A tryptophan on one of the target's helices lies at the heart of the site, with a loop bearing an arginine and a glutamate just before it. The target is a helix-turn-helix domain protein from Posidoniimonas corsicana, possibly a single domain of it, and the binder is an antibody Fv. All structures and binding changes described here are computational predictions, with no measurement behind them.

Target sequence: MQQTTRVLDSCRLPVIHIDTLAEHLRVERRWIINHWLKYDGPAGPCPHWRDGQNTFFHVGDLDEWTHRRCLPENR

Starting design: VH: EVQLVESGGGLVKPGGSLKLSCAASGFTFSSYYMSWVRQTPEKRLEWVATINDDGSSKYYPDSVKGRFTISRDNAKNSLYLQMSSLRSEDTAMYYCARFNLGLDLSEDSTYWGQGTSVTVSS VL: EIVLTQSPALMAASPGEKVTITCSVSLSSGLALMFWYQQKSETSPKPWIYGTSNLVSGVPVRFSGSGSGTSYSLTISSMEAEDAATYYCQQQLGSLNTFGGGTKLEIK

In silico complex, binder last:
Amino acid sequence: MQQTTRVLDSCRLPVIHIDTLAEHLRVERRWIINHWLKYDGPAGPCPHWRDGQNTFFHVGDLDEWTHRRCLPENR
Amino acid sequence: EVQLVESGGGLVKPGGSLKLSCAASGFTFSSYYMSWVRQTPEKRLEWVATINDDGSSKYYPDSVKGRFTISRDNAKNSLYLQMSSLRSEDTAMYYCARFNLGLDLSEDSTYWGQGTSVTVSS
Amino acid sequence: EIVLTQSPALMAASPGEKVTITCSVSLSSGLALMFWYQQKSETSPKPWIYGTSNLVSGVPVRFSGSGSGTSYSLTISSMEAEDAATYYCQQQLGSLNTFGGGTKLEIK
């Protein structure tokens, strides 16, 4: 049986802004840009979209992408 | 080859101060977040501090906040931990570490130094 | 605050026995990956498993890691005497790092 924090916080939107993500990960925004958005490994860059100068992520896509990079074929 | 070499440990009295150093080599030091971790005599591992790449952001657990200050000198490839108001529970082996922040999936992303020993005793 | 609870704190296994060490996370970020370290007497902890399931080079293939969310494990498919050590899990969440309390594994 597995639990995740996201399941327990069902009132939250499944979308996160890059600045909120940076605060959650306790890194700077530029760290996410340089290491996730400009990621050049086989799994491809982190899925995201822009709305004007704002960058957003689907949380499920982040979770899937983070784990996909662990797969032997994507390293 | 990545190397992290700690120094500056020793015996101090409660309430005293000590500054630890870590000499880094084998990588572009200024591009990485750096951390201090300690291992107590009971063999528990405890995170102590993290500093970002240019030194502008510093993070601490409540147990050391206000007493410890992490700093870095990127020109000298050096990491520091200034410890003040030392207590007996600060007795530990202190390690300099480069962690991958859980975001970099390379086996080479996590390194530990050999440690420097700090004993806080009357 | 995130707390990692390792279970068991102490165990022993006979040669050839399967060993499972667990690491439970009190609060999952949904994005965290688990790291495992092996430590033997008089040495610093050594990276053993990174990114939940990837073995560090030189780690025997009898070791494996798995898990997601709040439950992670390190498994030794067939215990050998050299595997006696203390194992620590670590969750890295950006600049905060959390360690489990350790599992001391002894050979019978």

Numbering is sequential along each chain. Binder residues are marked VH or VL, and unmarked residues belong to the target. Each variant is built on, and compared with, the incumbent, the best design so far.

## Variant 1

VH Y33L (CDR-H1) replaces a tyrosine that lies against V27 and W31 and hydrogen-bonds to E28. VH Y59L (CDR-H2) and VL S95K (CDR-L3) alter residues touching R26, the serine also bonding to the backbone of L25 and R26. The modelled interaction gets weaker. No reliable pose emerges; losing aromatic surface and a hydroxyl may matter, but the mutations cannot be separated.

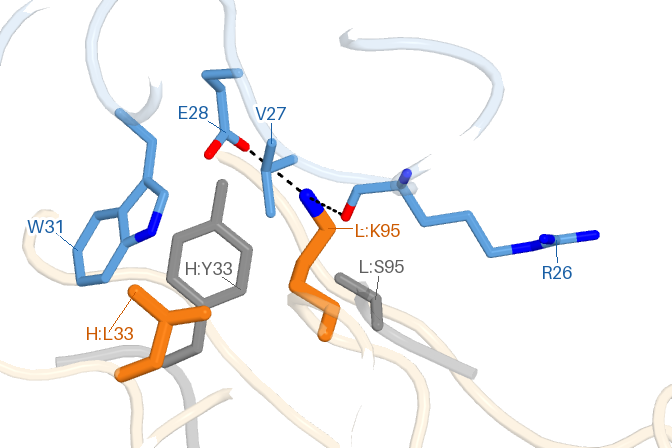
VL S95K and VH Y33L near R26, V27, E28 and W31, with old side chains gray, new ones orange and target residues blue. Dashes in these pictures mark polar contacts in a single prediction; the text follows the consensus of the predictions, so the two can differ.

## Variant 2

VH D53M changes a CDR-H2 aspartate that forms a salt bridge with R30 while sitting near the like-charged E28, and VH Y59P removes the ring beside R26. The predicted effect is negative, and the placement is uncertain. Methionine cannot pair with R30 and proline may distort the backbone, so either could be responsible.

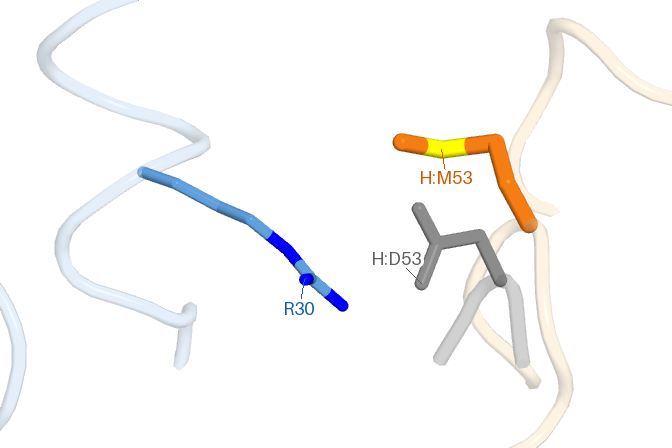
VH D53M beside R30.

## Variant 3

VH D53A changes the same partner of R30. In CDR-L2, VL G51S alters a glycine grazing C70, and VL N54H an asparagine that touches and hydrogen-bonds to R75. The combination is expected to hurt badly. Without a trustworthy pose, disruption at both arginines is only a plausible explanation.

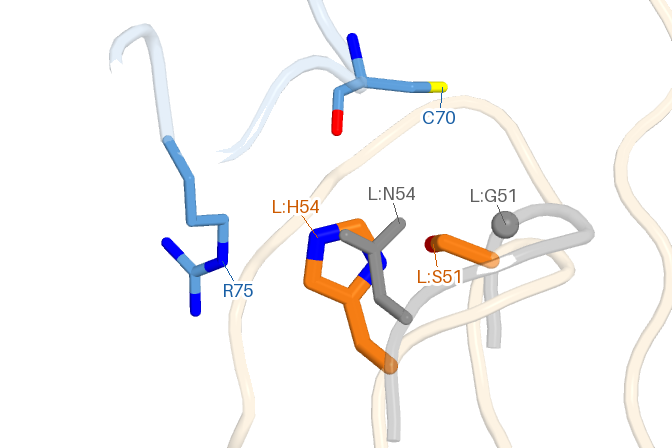
VL N54H and VL G51S with C70 and R75.

## Variant 4

VH L105R replaces a CDR-H3 leucine resting against R69 and C70. The modelled interaction gets stronger, and this variant becomes the incumbent. The arginine lies along Y39 and forms a salt bridge with D40. Its length and positive charge probably suit this acidic loop, which the leucine does not engage.

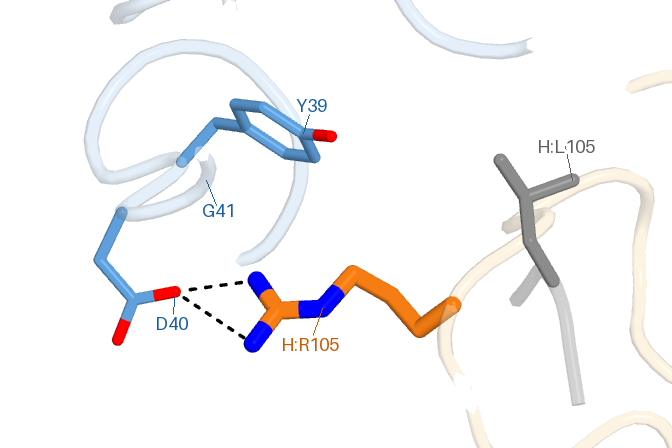
VH L105R with Y39, D40 and G41, the old binder overlaid on the new pose.

## Variant 5

VL S29D changes a CDR-L1 serine that only brushes H24. Predicted binding is essentially unchanged, and the mutation is not kept. The aspartate has just a glancing contact with V7, suggesting a peripheral position.

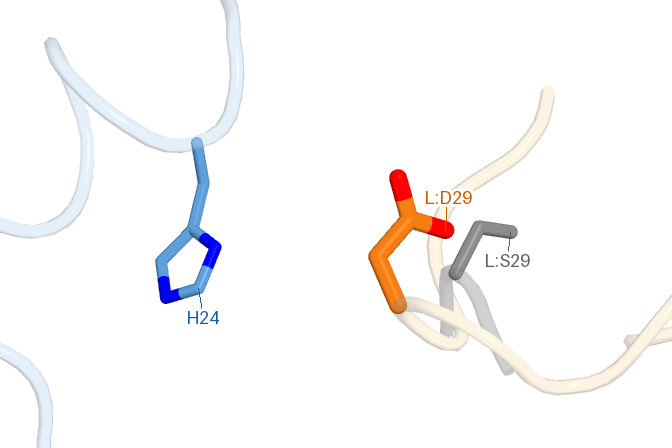
VL S29D near H24.

## Variant 6

VH Y33N replaces the ring against V27 and W31, VH D54E lengthens another salt-bridge partner of R30, and VL G94M changes a CDR-L3 glycine grazing L25 and V27. The predicted effect is strongly negative. The complex cannot be placed reliably, and lost aromatic contact, altered salt-bridge geometry or crowding could each contribute.

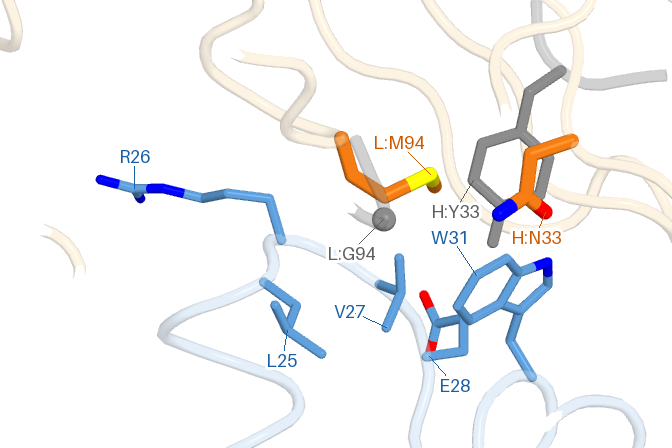
VH Y33N and VL G94M with L25, R26, V27, E28 and W31.

## Variant 7

VH R105T replaces the arginine engaging Y39 and D40, while VL G94I enlarges the glycine near L25 and V27. The modelled interaction gets much weaker, with no dependable pose. Threonine cannot form the salt bridge, though the branched isoleucine might be enough to explain the decline.

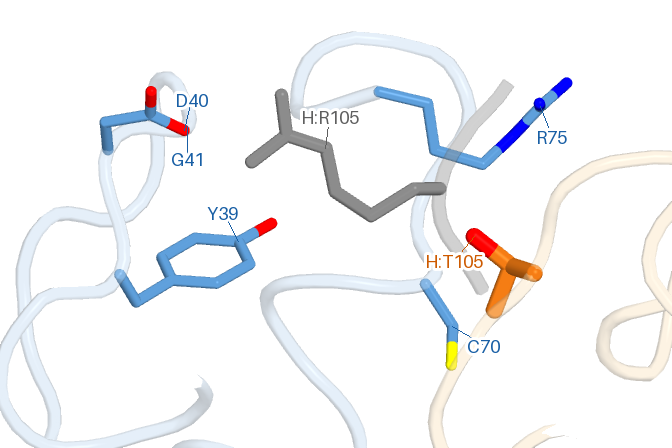
VH R105T with Y39, D40, G41, C70 and R75, the variant overlaid on the earlier pose.

## Variant 8

VH S56D changes a CDR-H2 serine lightly touching E28, and VL M34F a CDR-L1 methionine with no persistent target contact. The pair is expected to help greatly, and both mutations enter the incumbent.

The new side chains do not explain this: the aspartate sits near the like-charged E28, and the phenylalanine has no lasting contact. Elsewhere, VH Y33 gains a hydrogen bond to the E28 backbone, and VH L103 now lies against R75 and bonds to it through its backbone. VL L33 loses its close fit with C70, and VL Y50 its bond to R75. An indirect adjustment of the loops is possible, but neither mutation can be credited alone.

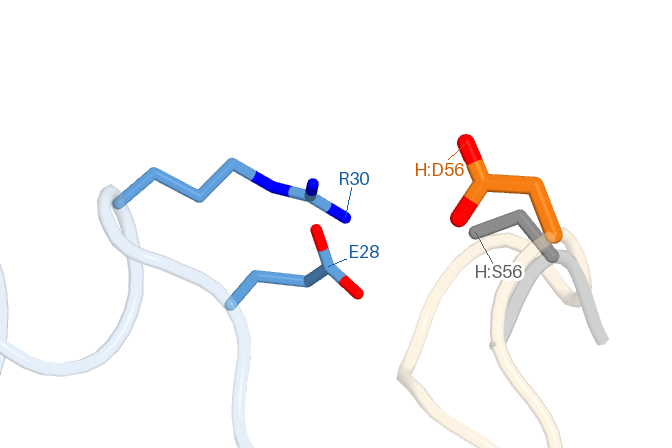
VH S56D with E28 and R30.

## Variant 9

VH Y59F removes the hydroxyl from a tyrosine that touches R26 and, in this incumbent, bonds to E28. VH L103Q changes the leucine against R75, and VL S53D a CDR-L2 serine brushing C70 and P72. The predicted effect is negative.

The phenylalanine keeps only R26, the aspartate finds no stable partner, and the glutamine moves to W31 and H35. The VH L101 backbone gains bonds to W31 and W36, but those from VH G102 to R69 and VH D104 to R75 disappear. CDR-H3 seems to settle into a less favorable arrangement.

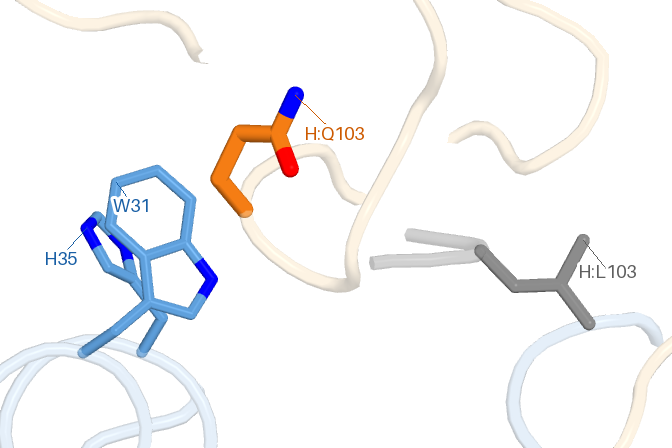
VH L103Q with W31 and H35, the old binder overlaid on the new pose.

## Variant 10

VL G30E changes a CDR-L1 glycine in light contact with L62, D63 and T66. The modelled interaction gets far weaker. The glutamate presses against L8 and D63, and VH D104 loses its backbone bond to R75. A side chain here may crowd the target helix, with repulsion from D63 a possible added cost.

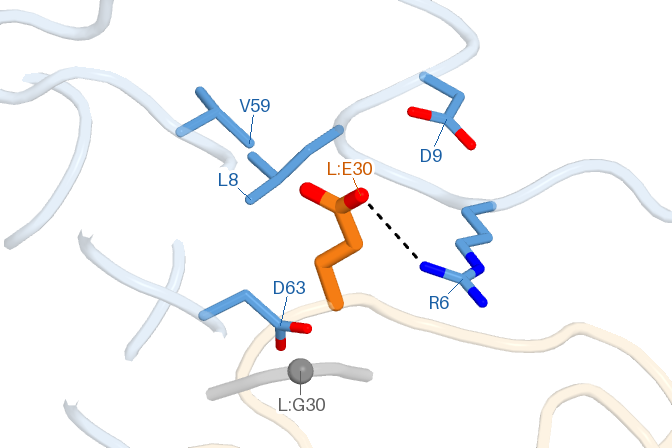
VL G30E with R6, L8, D9, V59 and D63.

## Variant 11

VH D54N neutralizes an aspartate paired with R30, and VL G51S alters the glycine grazing C70. Together they are expected to hurt substantially. The asparagine only skims R30, the serine meets C70 more fully, and VH L103 and VH D104 release R75. Both the missing salt bridge and crowding at C70 are plausible causes.

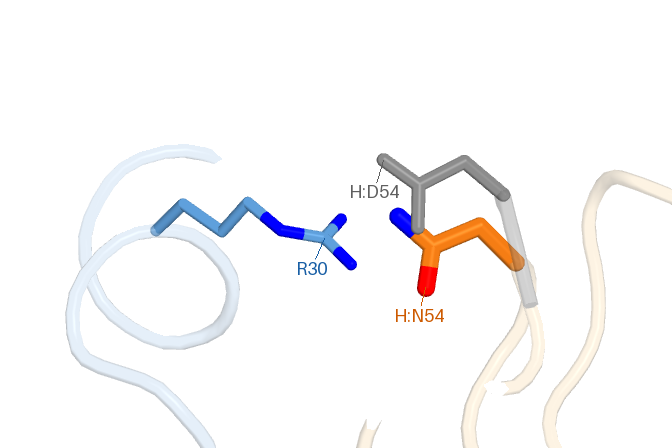
VH D54N beside R30.

## Variant 12

VH S57R replaces a CDR-H2 serine hydrogen-bonded to E28. VH R105Y changes the arginine, which by now rests against G41 and P42, and VL G30H the glycine near L62, D63 and T66. The predicted effect is large and negative.

The new arginine touches E28 without forming a salt bridge, the tyrosine meets C70, and the histidine bonds to D63. VH L103 shifts to H35, and both it and VH D104 lose R75. The added bulk may displace CDR-H3 at a cost the new contacts do not repay.

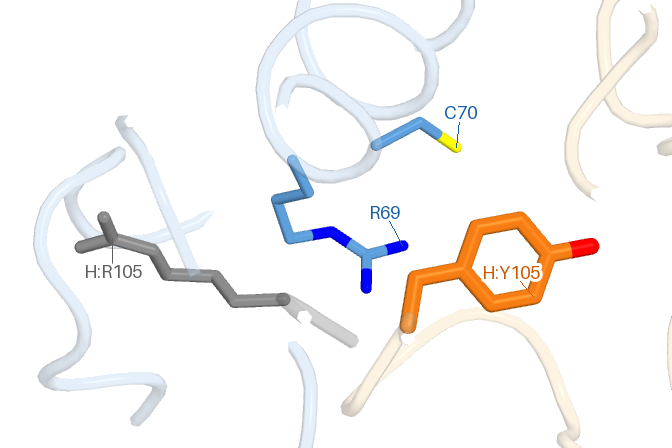
VH R105Y with R69 and C70, the old binder overlaid on the new pose.

## Variant 13

VH L103K replaces the leucine that lies against R75 and bonds to it through its backbone. The modelled interaction gets much weaker. The lysine turns to H35, VH D104 and VL N54 lose contacts with R75, and VL L31 leaves W36. As with glutamine, a polar side chain appears unable to hold the loop in place, and its positive charge may also repel R75.

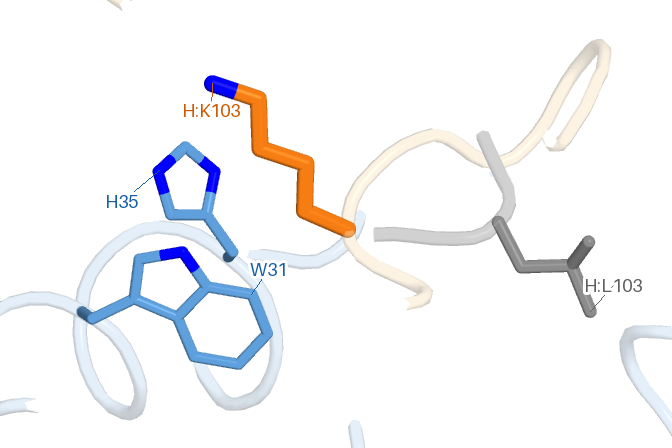
VH L103K with W31 and H35, the old binder overlaid on the new pose.

## Variant 14

VL A32I enlarges a CDR-L1 alanine that just reaches T66. It is expected to hurt severely. The pose shifts: the isoleucine brushes H67, VL L33 gains T66 and H67, and VH L103 moves to W31 as the CDR-H3 bonds to R75 vanish. The branched side chain probably does not fit the incumbent's orientation.

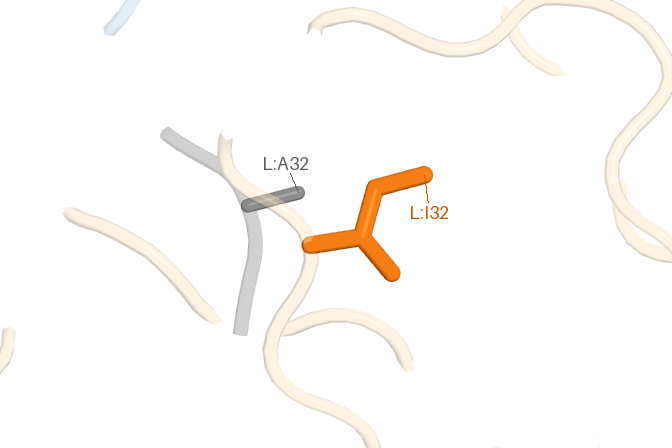
VL A32I, with the old binder overlaid on the new pose and no target residue near enough to draw.

## Variant 15

VL G30A adds a methyl group near L62, D63 and T66, and VL L33Y changes a leucine now loosely touching T66, R69 and C70. The predicted effect is strongly negative. The alanine contacts D63, while the tyrosine lies against T66 and C70 and bonds to R69. The VH L103 backbone switches from R75 to R69, and VH D104 loses R75, although VL N54 gains a bond to it. Extra bulk in CDR-L1 again seems to unsettle CDR-H3.

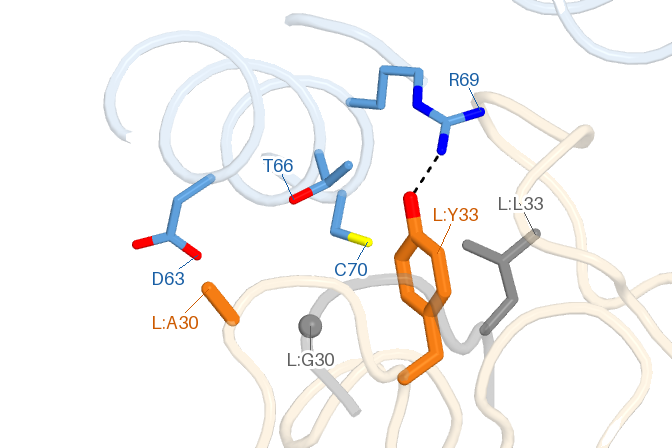
VL L33Y and VL G30A with D63, T66, R69 and C70.

## Variant 16

VL G94L changes the glycine skimming L25. The modelled interaction gets far weaker, and no credible pose is found. This single mutation echoes the variants carrying methionine or isoleucine here, suggesting that CDR-L3 lacks room for a large side chain or needs glycine's backbone freedom.

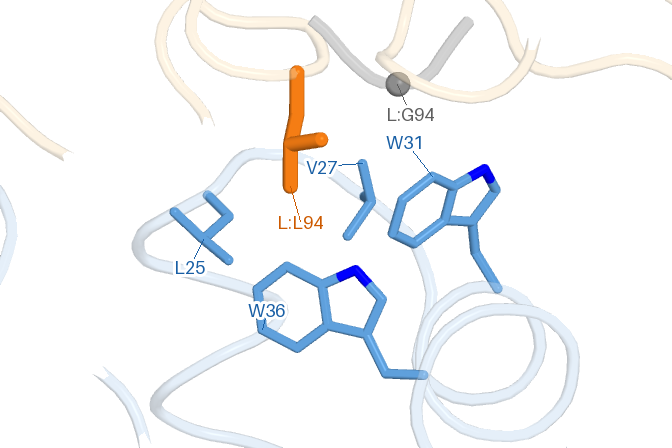
VL G94L with L25, V27, W31 and W36.

## Variant 17

VH G102V changes a CDR-H3 glycine whose backbone bonds to R69. VL L31V shortens a leucine against L25, W36 and L62, and VL V56A alters a CDR-L2 residue with no persistent target contact. The predicted effect is positive, and all are carried forward.

VH V102 keeps the R69 bond and adds contact with W31, H35 and Y39. VL V31 retains the leucine's partners, and VL A56 stays clear of the target. Covering the aromatic patch is a likely source of the gain, though the mutations are not tested separately.

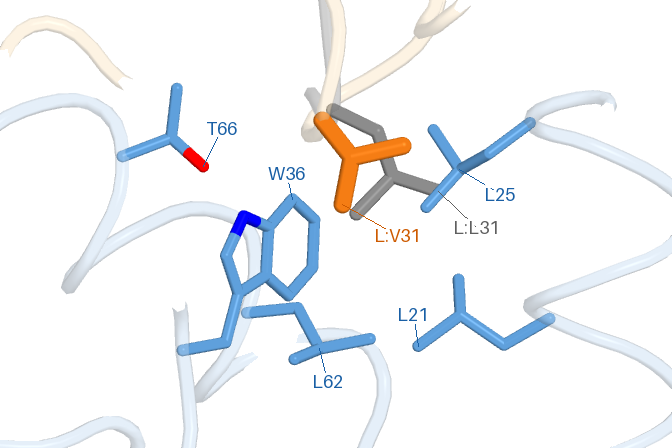
VL L31V with L21, L25, W36, L62 and T66.

## The final design

Variant 17 is the best overall, with a confidently modelled interface and much stronger predicted binding than the start. It carries VH S56D, G102V and L105R, and VL L31V, M34F and V56A.

Final sequence: VH: EVQLVESGGGLVKPGGSLKLSCAASGFTFSSYYMSWVRQTPEKRLEWVATINDDGDSKYYPDSVKGRFTISRDNAKNSLYLQMSSLRSEDTAMYYCARFNLVLDRSEDSTYWGQGTSVTVSS VL: EIVLTQSPALMAASPGEKVTITCSVSLSSGVALFFWYQQKSETSPKPWIYGTSNLASGVPVRFSGSGSGTSYSLTISSMEAEDAATYYCQQQLGSLNTFGGGTKLEIK

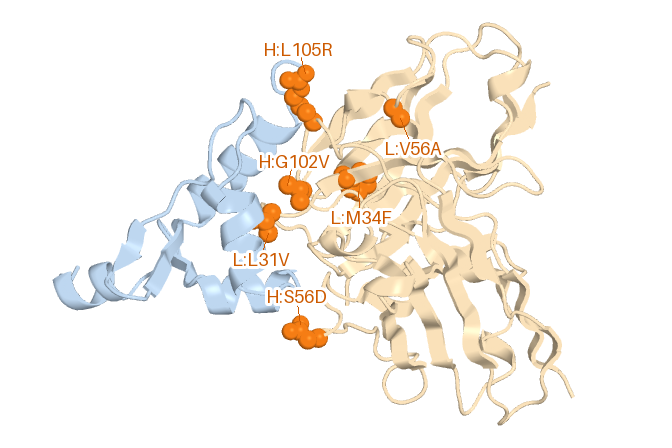
The final complex, with the target pale blue, the binder pale orange and side chains that differ from the start as orange spheres.

## What the target wants

The predictions favor nonpolar cover for the aromatic center: VH Y33 and VH L101 against W31, VH V102 against W31, H35 and Y39, and VL V31 against L25, W36 and L62. Beside it, they favor aspartates at VH 53 and 54 for R30, hydrogen-bonding side chains at VH 33, 52 and 57 for E28, and VH Y59 and VL S95 at R26. Much of this rests on modelled contacts and combined mutations.

At the other end, the CDR-H3 backbone bonds to R69 and R75, and loss of the R75 bonds repeatedly accompanies weaker predicted binding. Leucine is preferred at VH 103. Arginine improves on leucine at VH 105, although its salt bridge with D40 does not persist.

The predictions argue against polar or positive residues at VH 103, and against enlarging VL G30, VL A32 or VL G94. They favor keeping those VL positions small, even where a larger residue would touch more of the target.